Designing a minibinder for a Parvularcula Pleckstrin homology domain

How can a small helical protein grip a surface that mixes positive charges, small greasy side chains and exposed loop backbone? Each calls for different chemistry, and each must compete with water for a partner. That is the problem posed by this site on a bacterial Pleckstrin homology domain-containing protein from Parvularcula.

Target: MSLLFGTAGRIGNDKALRQLQDFLLEGEEILLAFKVVRDVHALTTRRILSLNVQGVTGSKKELRTIPWSKVSAFSIESAGTFDMDAELKLYVSGLAPIEIKLDKGTPFAEVQRVLAQRVAG

Starting binder, 63 residues: SEFIKLYLIFLDFVQNDADGPDSDFRDFVNATLRDAKSPKAKRFAEYLIALALRIHRAKRAAQ

The predicted pose of the binder on its target:
Amino acid sequence: MSLLFGTAGRIGNDKALRQLQDFLLEGEEILLAFKVVRDVHALTTRRILSLNVQGVTGSKKELRTIPWSKVSAFSIESAGTFDMDAELKLYVSGLAPIEIKLDKGTPFAEVQRVLAQRVAG
Amino acid sequence: SEFIKLYLIFLDFVQNDADGPDSDFRDFVNATLRDAKSPKAKRFAEYLIALALRIHRAKRAAQ
């Protein structure tokens, strides 16, 4: 996977739910959500669920699922402190590493905790 | 380009979030300022933010 376009910014789970609720499974909950330009990415209790919005008017949409069982590793790298942008890498079986730039306002400890619980737990 | 990215963020707000709570407008402002790096892009961002605020207020008033 090539780098995502733009920097990922934290958004409220309620905002993400407004866009994703019709696609969630029964009992599935959004843990953290991010927006990259118009794209929504949710870390859920089941998967990484992404809504990619395409075209000038946003009329073309892609819904992508990466099950937690397919994420073999992750890393978060910053320039010495977490008051700077950080880079998240996800290693997904069968895909090139996914690289995501996280905005400096991101709660990095919470992101690390959620990913560790889902990937290592 | 930088200008296209800012415009797409603006269109997304107008289409999906303009009639929502003030927190959605603040999210739009933060995203726009985050991605506006050059001086020209910052001025364009300020223009889009002003326009988005007018749209937001008009849509909220219609509720």
């Amino acid at each position: 996977m090539s780098l995502l376009f733009g920097t990922a910014g934290r958004i409220g789970n309620d905002k993400a739910l407004r866009q994703l609720q019709d696609f969630l499974l029964e009992g599935e909950e959004i843990l953290l959500a991010f927006k990259v330009v118009r794209d929504v990415h949710a870390l859920t209790t089941r998967r990484i669920l992404s809504l990619n919005v395409q075209g000038v008017t946003g009329s073309k949409k892609e819904l992508r699922t990466i099950p937690w069982s397919k994420v073999s590793a992750f890393s978060i790298e910053s320039a010495g402190t977490f008051d700077m942008d950080a880079e998240l890498k996800l290693y997904v079986s069968g895909l090139a590493p996914i690289e995501i730039k996280l905005d400096k306002g991101t709660p990095f400890a919470e992101v690390q905790r959620v990913l560790a619980q889902r990937v290592a737990g | 380009s930088e200008f296209i990215k800012l415009y797409l963020i603006f269109l997304d707000f107008v289409q999906n979030d303009a009639d929502g709570p003030d927190s959605d407008f603040r999210d739009f402002v933060n995203a726009t300022l985050r991605d506006a790096k050059s001086p020209k892009a910052k001025r364009f961002a300020e223009y889009l933010i002003a326009l988005a605020l007018r749209i937001h207020r008009a849509k909220r008033a219609a509720q």

All structures and binding effects here are computed, and none is measured in a laboratory. Each step mutates the template, meaning the best binder so far, and is compared with it.

Step 1. Binder K5 and I9, in helix 1, both rest against target V37. Could K5I with I9Q weaken the interaction?

Result: Unlikely; it is predicted to stay similar, and the template stands. Both new side chains still meet V37, although binder Q15 loses its hydrogen bond to the target's T57 backbone. Keeping V37 covered may be why little changes.

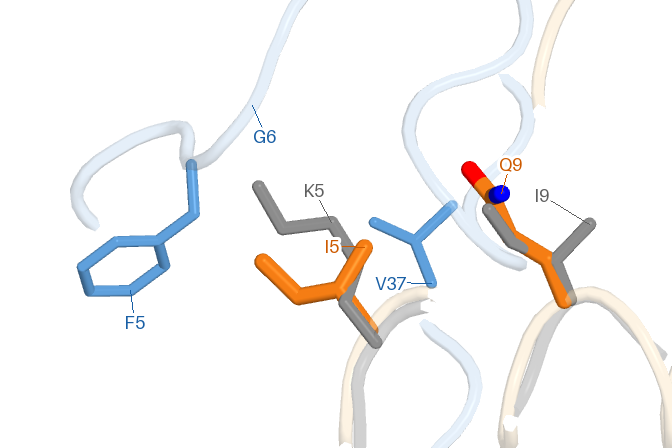
K5I and I9Q near target F5, G6 and V37, with old side chains in gray, new ones in orange and target residues in blue. In every panel, a dashed line is a polar contact in that particular model; the description keeps to bonds found in a majority of the models.

Step 2. In binder helix 1, L11 grazes target V56, while D12 forms a salt bridge with target K35 and lies against target R38. In helix 2, R34 contacts target T7 and D103. Does the L11W, D12P, R34E variant bind more tightly or more loosely?

Result: More loosely, by prediction, and it is dropped. It has no reliable placement on the target. Proline removes the charge at 12 and can distort a helix, glutamate could repel target D103, and tryptophan adds bulk, but their effects cannot be separated.

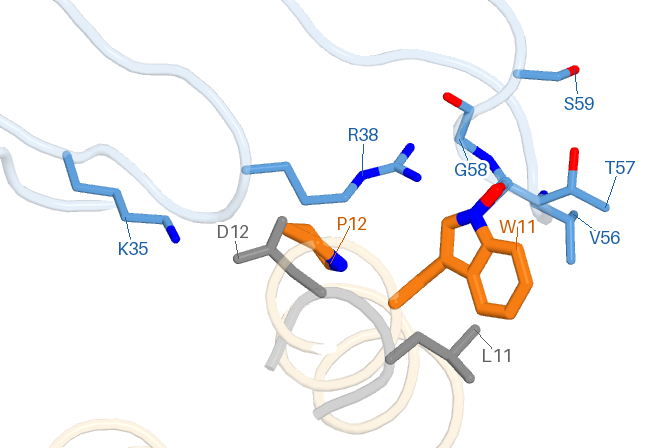
L11W and D12P near target K35, R38, V56 and T57.

Step 3. Binder D35 in helix 2 and L51 in helix 3 make no lasting target contact. Does D35E with L51K weaken the interaction?

Result: No, the modelled interaction tightens, and both mutations enter the template. E35 lies against target G6 and hydrogen-bonds to the T7 backbone, while K51 makes no contact. Binder K5 gains a hydrogen bond to the target backbone at F5, as does binder R34 at T7 and K35. Glutamate's extra methylene plausibly supplies the reach, though this step alone cannot assign credit.

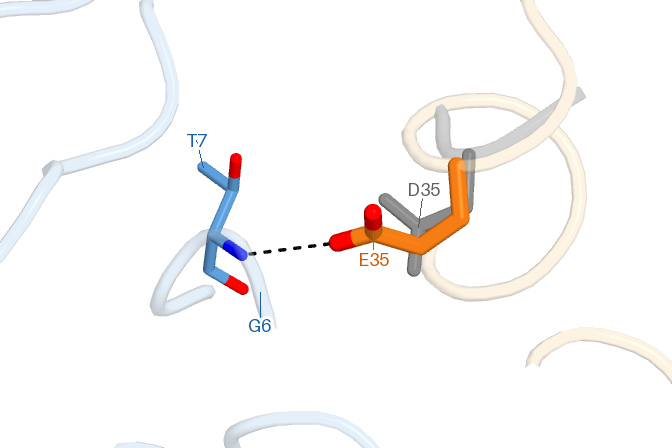
D35E beside target G6 and T7.

Step 4. Binder T32, in helix 2, has no stable contact with the target. Does T32S disrupt association?

Result: No, association is predicted to improve, and S32 is carried forward. Serine makes no contact either, and binder K5 loses its hydrogen bond to target F5. The contacts do not explain the gain.

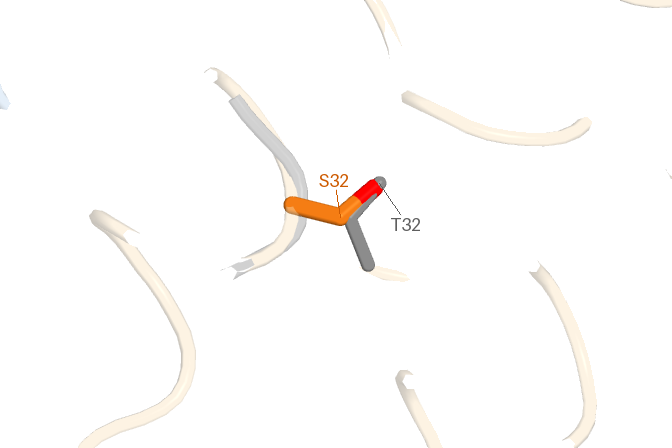
T32S, with no target residue close enough to draw.

Step 5. Binder L11 only brushes target V56. In the computational model, does L11R tighten or loosen the complex?

Result: Neither; the modelled complex is about as strong, so L11 stays. Arginine hydrogen-bonds to the target's V56 backbone and leans on T57. The cost of immobilizing a long, flexible side chain may offset these contacts.

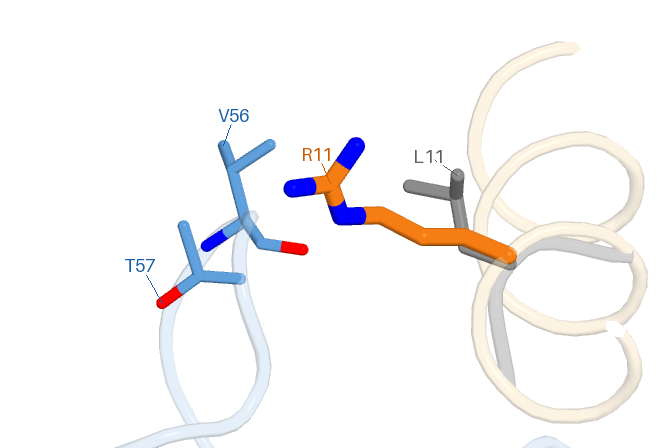
L11R beside target V56 and T57.

Step 6. Binder H56, in helix 3, does not engage the target. If we introduce H56R, should we expect the binder to improve?

Result: No, expect no meaningful change, and the template keeps H56. Arginine also finds no partner, presumably because it is too far from the target.

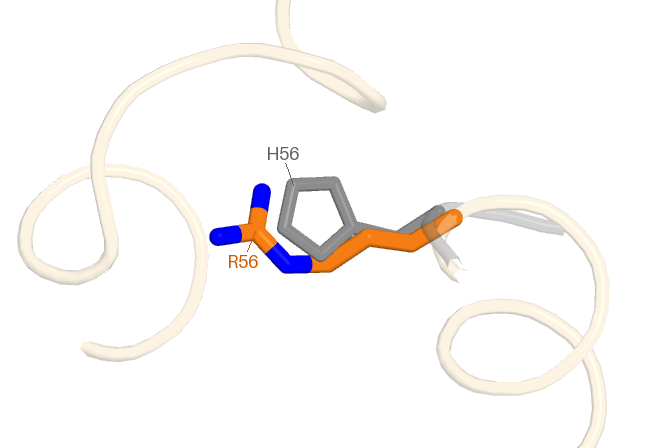
H56R, with no target residue within drawing range.

Step 7. In the present template, binder L11 lightly touches target V56, Q15 lightly touches target T57, and L33 in helix 2 has no regular contact. Could L11D, Q15R and L33N together weaken the interaction?

Result: Unlikely; they are predicted to strengthen it, and all three are kept. R15 settles against target T57, D11 skims V56 and T57, and N33 stays out of contact. Binder K5 recovers its hydrogen bond to the target's F5 backbone. Arginine's length may help it cover T57, but no mutation can be credited individually.

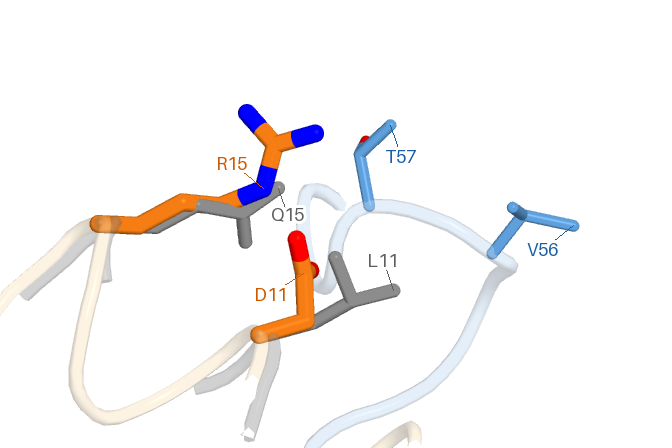
Q15R and L11D near target V56 and T57.

Step 8. Binder E46, in helix 3, has no consistent partner on the target. Does the E46K variant bind more tightly or more loosely?

Result: Neither; it is computed to bind about as well and is not adopted. Lysine makes no contact either, so the charge reversal probably happens too far away to matter.

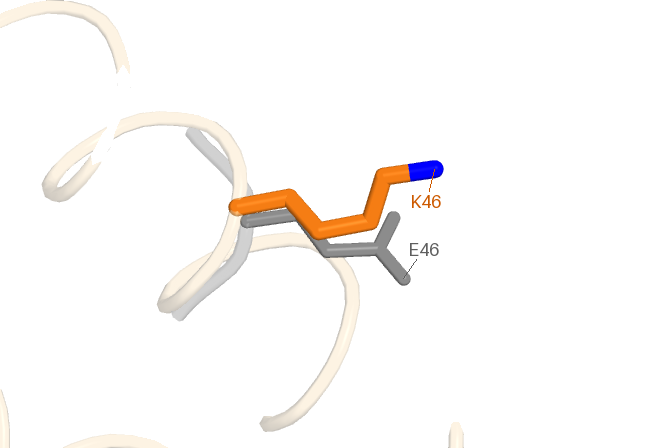
E46K, with no target residue near enough to show.

Step 9. Binder K5 now lies against target L4 and V37 and hydrogen-bonds to the F5 backbone. Does K5Q weaken the interaction?

Result: Yes, the predicted interaction weakens, and K5 stays. Glutamine only grazes target F5, G6 and V37, without the hydrogen bond. Lysine's hydrocarbon stem probably covers V37 better than this shorter polar side chain does. That would fit step 1, where isoleucine keeps the V37 contact and is tolerated.

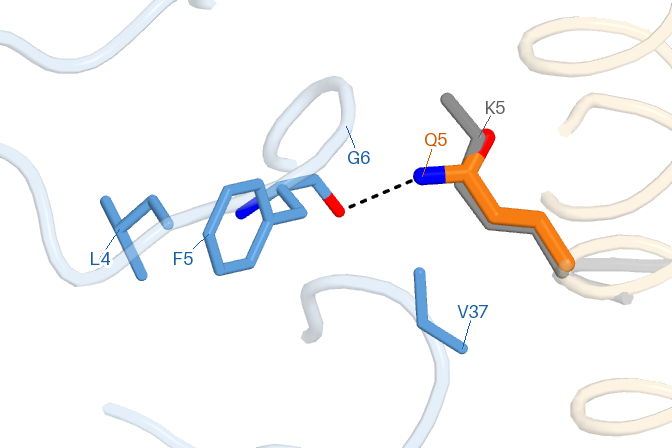
K5Q near target L4, F5, G6 and V37.

Step 10. Binder A41, in helix 3, makes no persistent target contact. Does A41G disrupt association?

Result: No, predicted association is essentially unaffected, and the template is unchanged. Glycine also makes no contact. It often destabilizes helices, but no clear cost shows here.

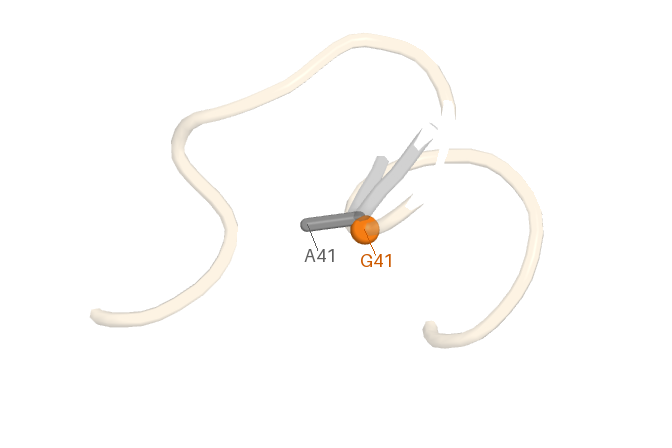
A41G, with no target residue close enough to draw.

Step 11. Binder K40, E46 and H56 all sit in helix 3 without engaging the target. Do K40E, E46K and H56R together tighten or loosen the modelled complex?

Result: Neither; computed binding is about the same, and none is kept. The new residues make no contacts. Binder K5 loses its hydrogen bond to target F5, which suggests, as in step 4, that this bond is dispensable.

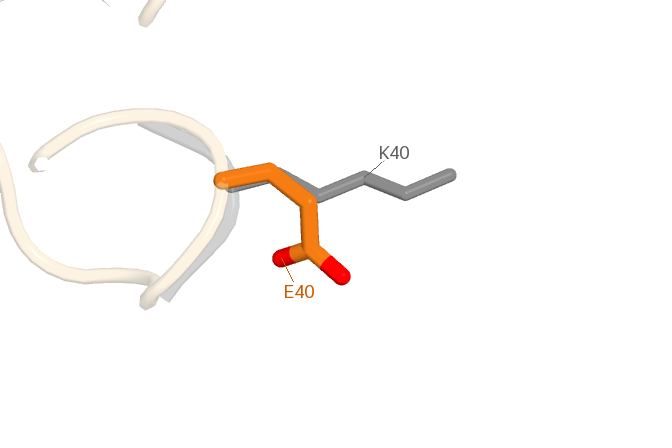
K40E, with no target residue within drawing range.

Step 12. Binder K40 has no steady partner on the target. If we introduce K40E alone, should we expect improvement?

Result: No, expect much the same binding, so K40 remains. Glutamate makes no contact, another sign that the target is indifferent to these helix 3 charges.

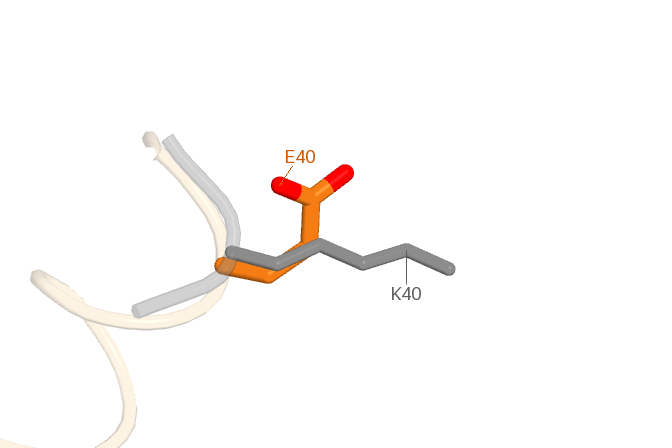
K40E as a single mutation, with no target residue near enough to show.

Step 13. Binder K5 contacts target L4, F5 and V37, D17 in helix 1 forms a salt bridge with target K15, and D27 in helix 2 brushes target I11. Could K5M, D17K and D27N together weaken the interaction?

Result: Yes, they are predicted to weaken it greatly and are discarded. The model cannot place this variant with confidence. Losing two acids and putting lysine opposite target K15 could turn attraction into repulsion, though K5M may also contribute.

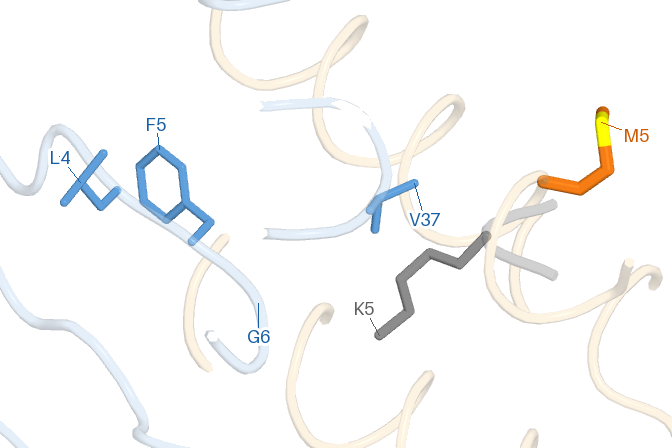
K5M with target L4, F5, G6 and V37.

Step 14. Binder D17 pairs its charge with target K15. Does the D17L variant bind more tightly or more loosely?

Result: More loosely, in the prediction, so D17 is retained. Leucine still lies against K15 but cannot form a salt bridge. Contact with the lysine appears to be a poor substitute for complementing its charge.

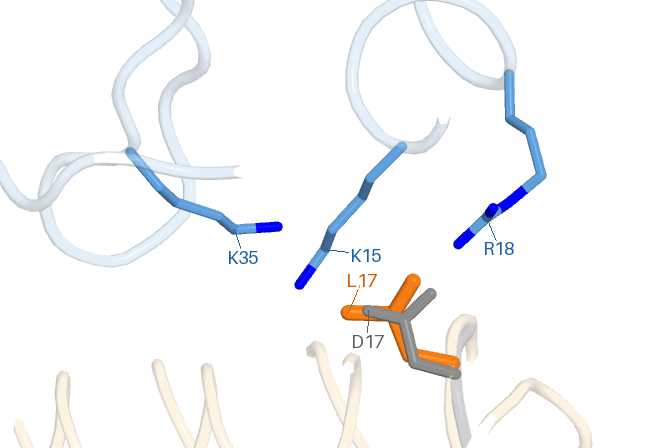
D17L near target K15, R18 and K35.

Step 15. Binder E35 rests on target G6 and hydrogen-bonds to the T7 backbone. Does E35D weaken the interaction?

Result: Yes, the computed interaction weakens sharply, and E35 stays. Aspartate holds no lasting contact despite having the same charge, so reach is the likely requirement. This reversal isolates position 35 and supports a role for glutamate in the gain at step 3.

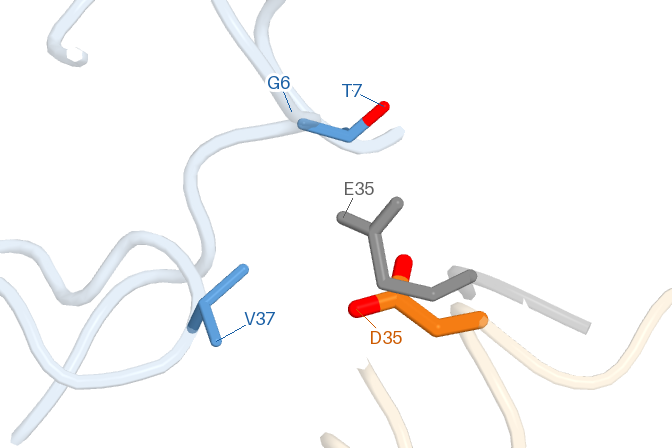
E35D near target G6, T7 and V37.

Step 16. Binder D12 forms a salt bridge with target K35 and lies against target R38. Does D12H disrupt association?

Result: Yes, association is predicted to be severely disrupted, and D12 remains. No trustworthy bound arrangement emerges. Histidine is bulkier and lacks the negative charge, so it probably suits this basic patch poorly. Step 2, which also removes D12, agrees.

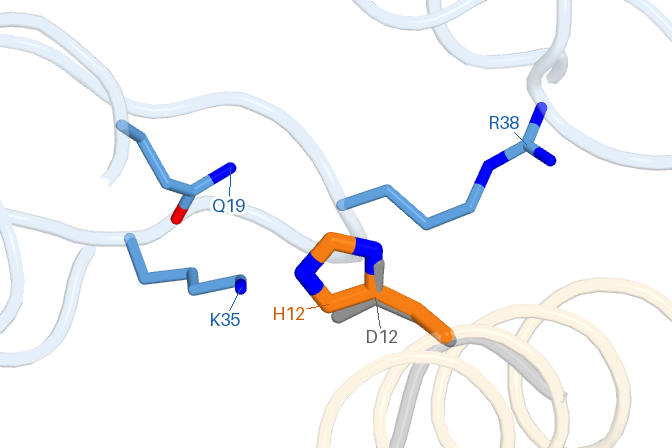
D12H laid onto the template's pose, near target Q19, K35 and R38.

Step 17. In binder helix 1, L8 lies against target R38 and D17 forms a salt bridge with target K15. Does L8F with D17E tighten or loosen the modelled complex?

Result: The pair tightens the modelled complex and joins the template. F8 keeps R38 and also reaches target V56, while E17 forms salt bridges with both K15 and K35 of the target. A broad ring and a longer acid may each span neighbors that the smaller residues cannot, but their shares of the gain are unknown.

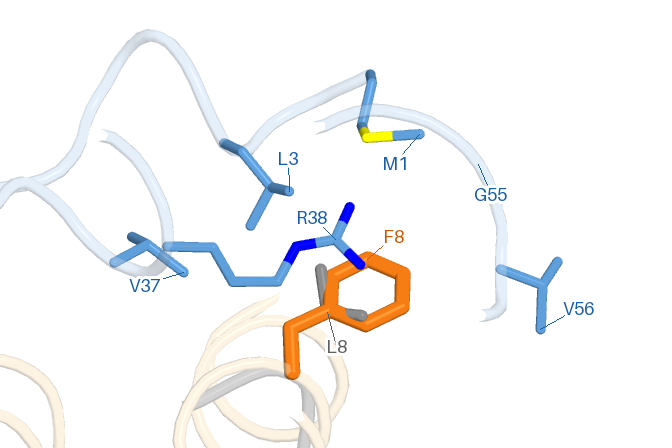
L8F among target residues including V37, R38, G55 and V56.

Step 18. Binder F8 contacts target R38 and V56, and binder R15 rests on target T57. If we introduce F8I with R15L, should we expect improvement?

Result: No, expect a large decline; the template stands. I8 touches target V37 and R38 but misses V56, and L15 has no stable contact. Releasing the target's V56 and T57 loop is a plausible cause, though either mutation could dominate.

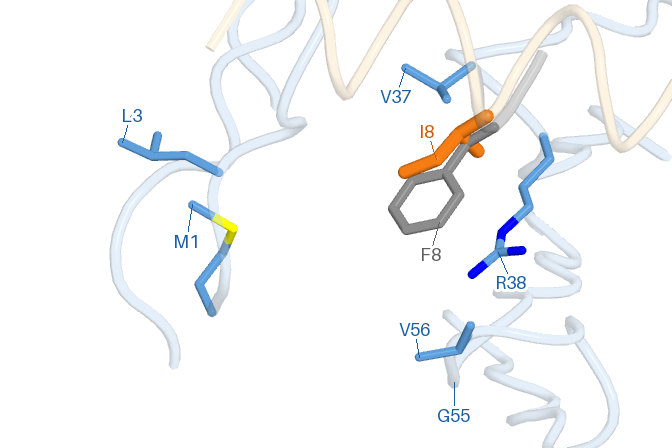
F8I among target residues including V37, R38, G55 and V56.

Step 19. Binder E35 again lies on target G6, hydrogen-bonded to the T7 backbone. Could E35S weaken the interaction?

Result: Yes, it is predicted to weaken it greatly and is rejected. Serine makes no lasting contact. Binder R34 also loses its hydrogen bonds to the target backbone at T7 and K35, and binder R15 leaves target T57. Like aspartate, serine seems too short, and the wider losses suggest that E35 helps seat the whole binder.

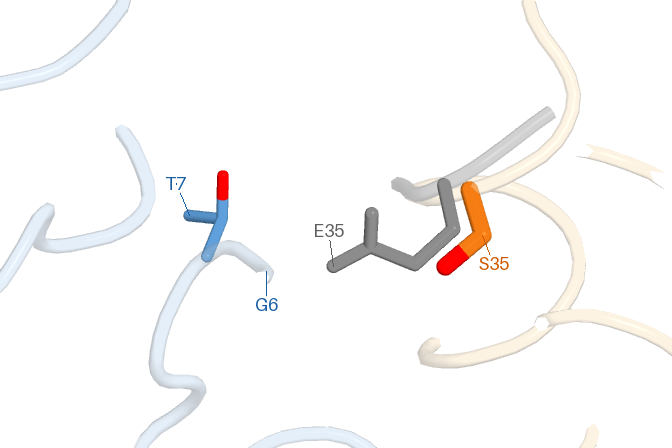
E35S beside target G6 and T7.

The best design overall comes from step 17 and carries L8F, L11D, Q15R, D17E, T32S, L33N, D35E and L51K. It is predicted to bind far better than the starting binder, with a confidently modelled interface.

Final binder: SEFIKLYFIFDDFVRNEADGPDSDFRDFVNASNREAKSPKAKRFAEYLIAKALRIHRAKRAAQ

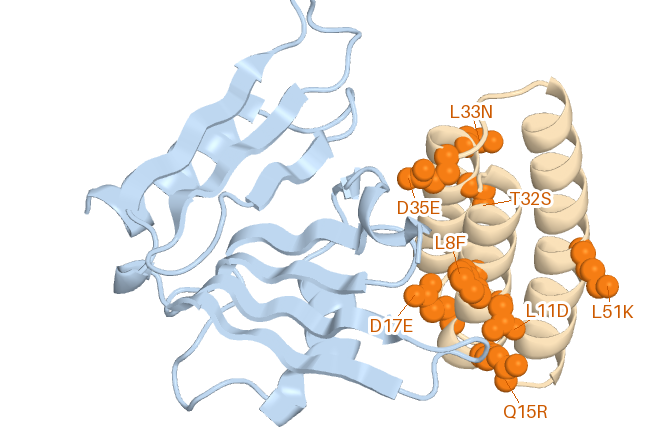
The whole final complex, with the target in pale blue, the binder in pale orange and side chains that differ from the start as orange spheres.

What does this target want from a binder? The predictions favor an interface on helices 1 and 2, with acids facing the target's basic residues. Binder D12 pairs with target K35, and an acid at 17 pairs with target K15, glutamate reaching K35 as well. Binder D24 and D27, never varied alone, add salt bridges to target K15 and, for D24, R18. At position 35 the predictions favor glutamate, long enough to reach the target's T7 backbone, beside an R34 that also hydrogen-bonds to backbone.

They also favor side chains that cover the target's loops: lysine at 5 and isoleucine at 9 on V37, phenylalanine at 8 on R38 and V56, and arginine at 15 on T57. The evidence for 8, 9 and 15 comes only from combined mutations. The models argue against removing the acid at 12 or 17, shortening 35, placing glutamine at 5, or combining isoleucine at 8 with leucine at 15. The charge changes at 40, 46 and 56 in helix 3 offer no predicted gain.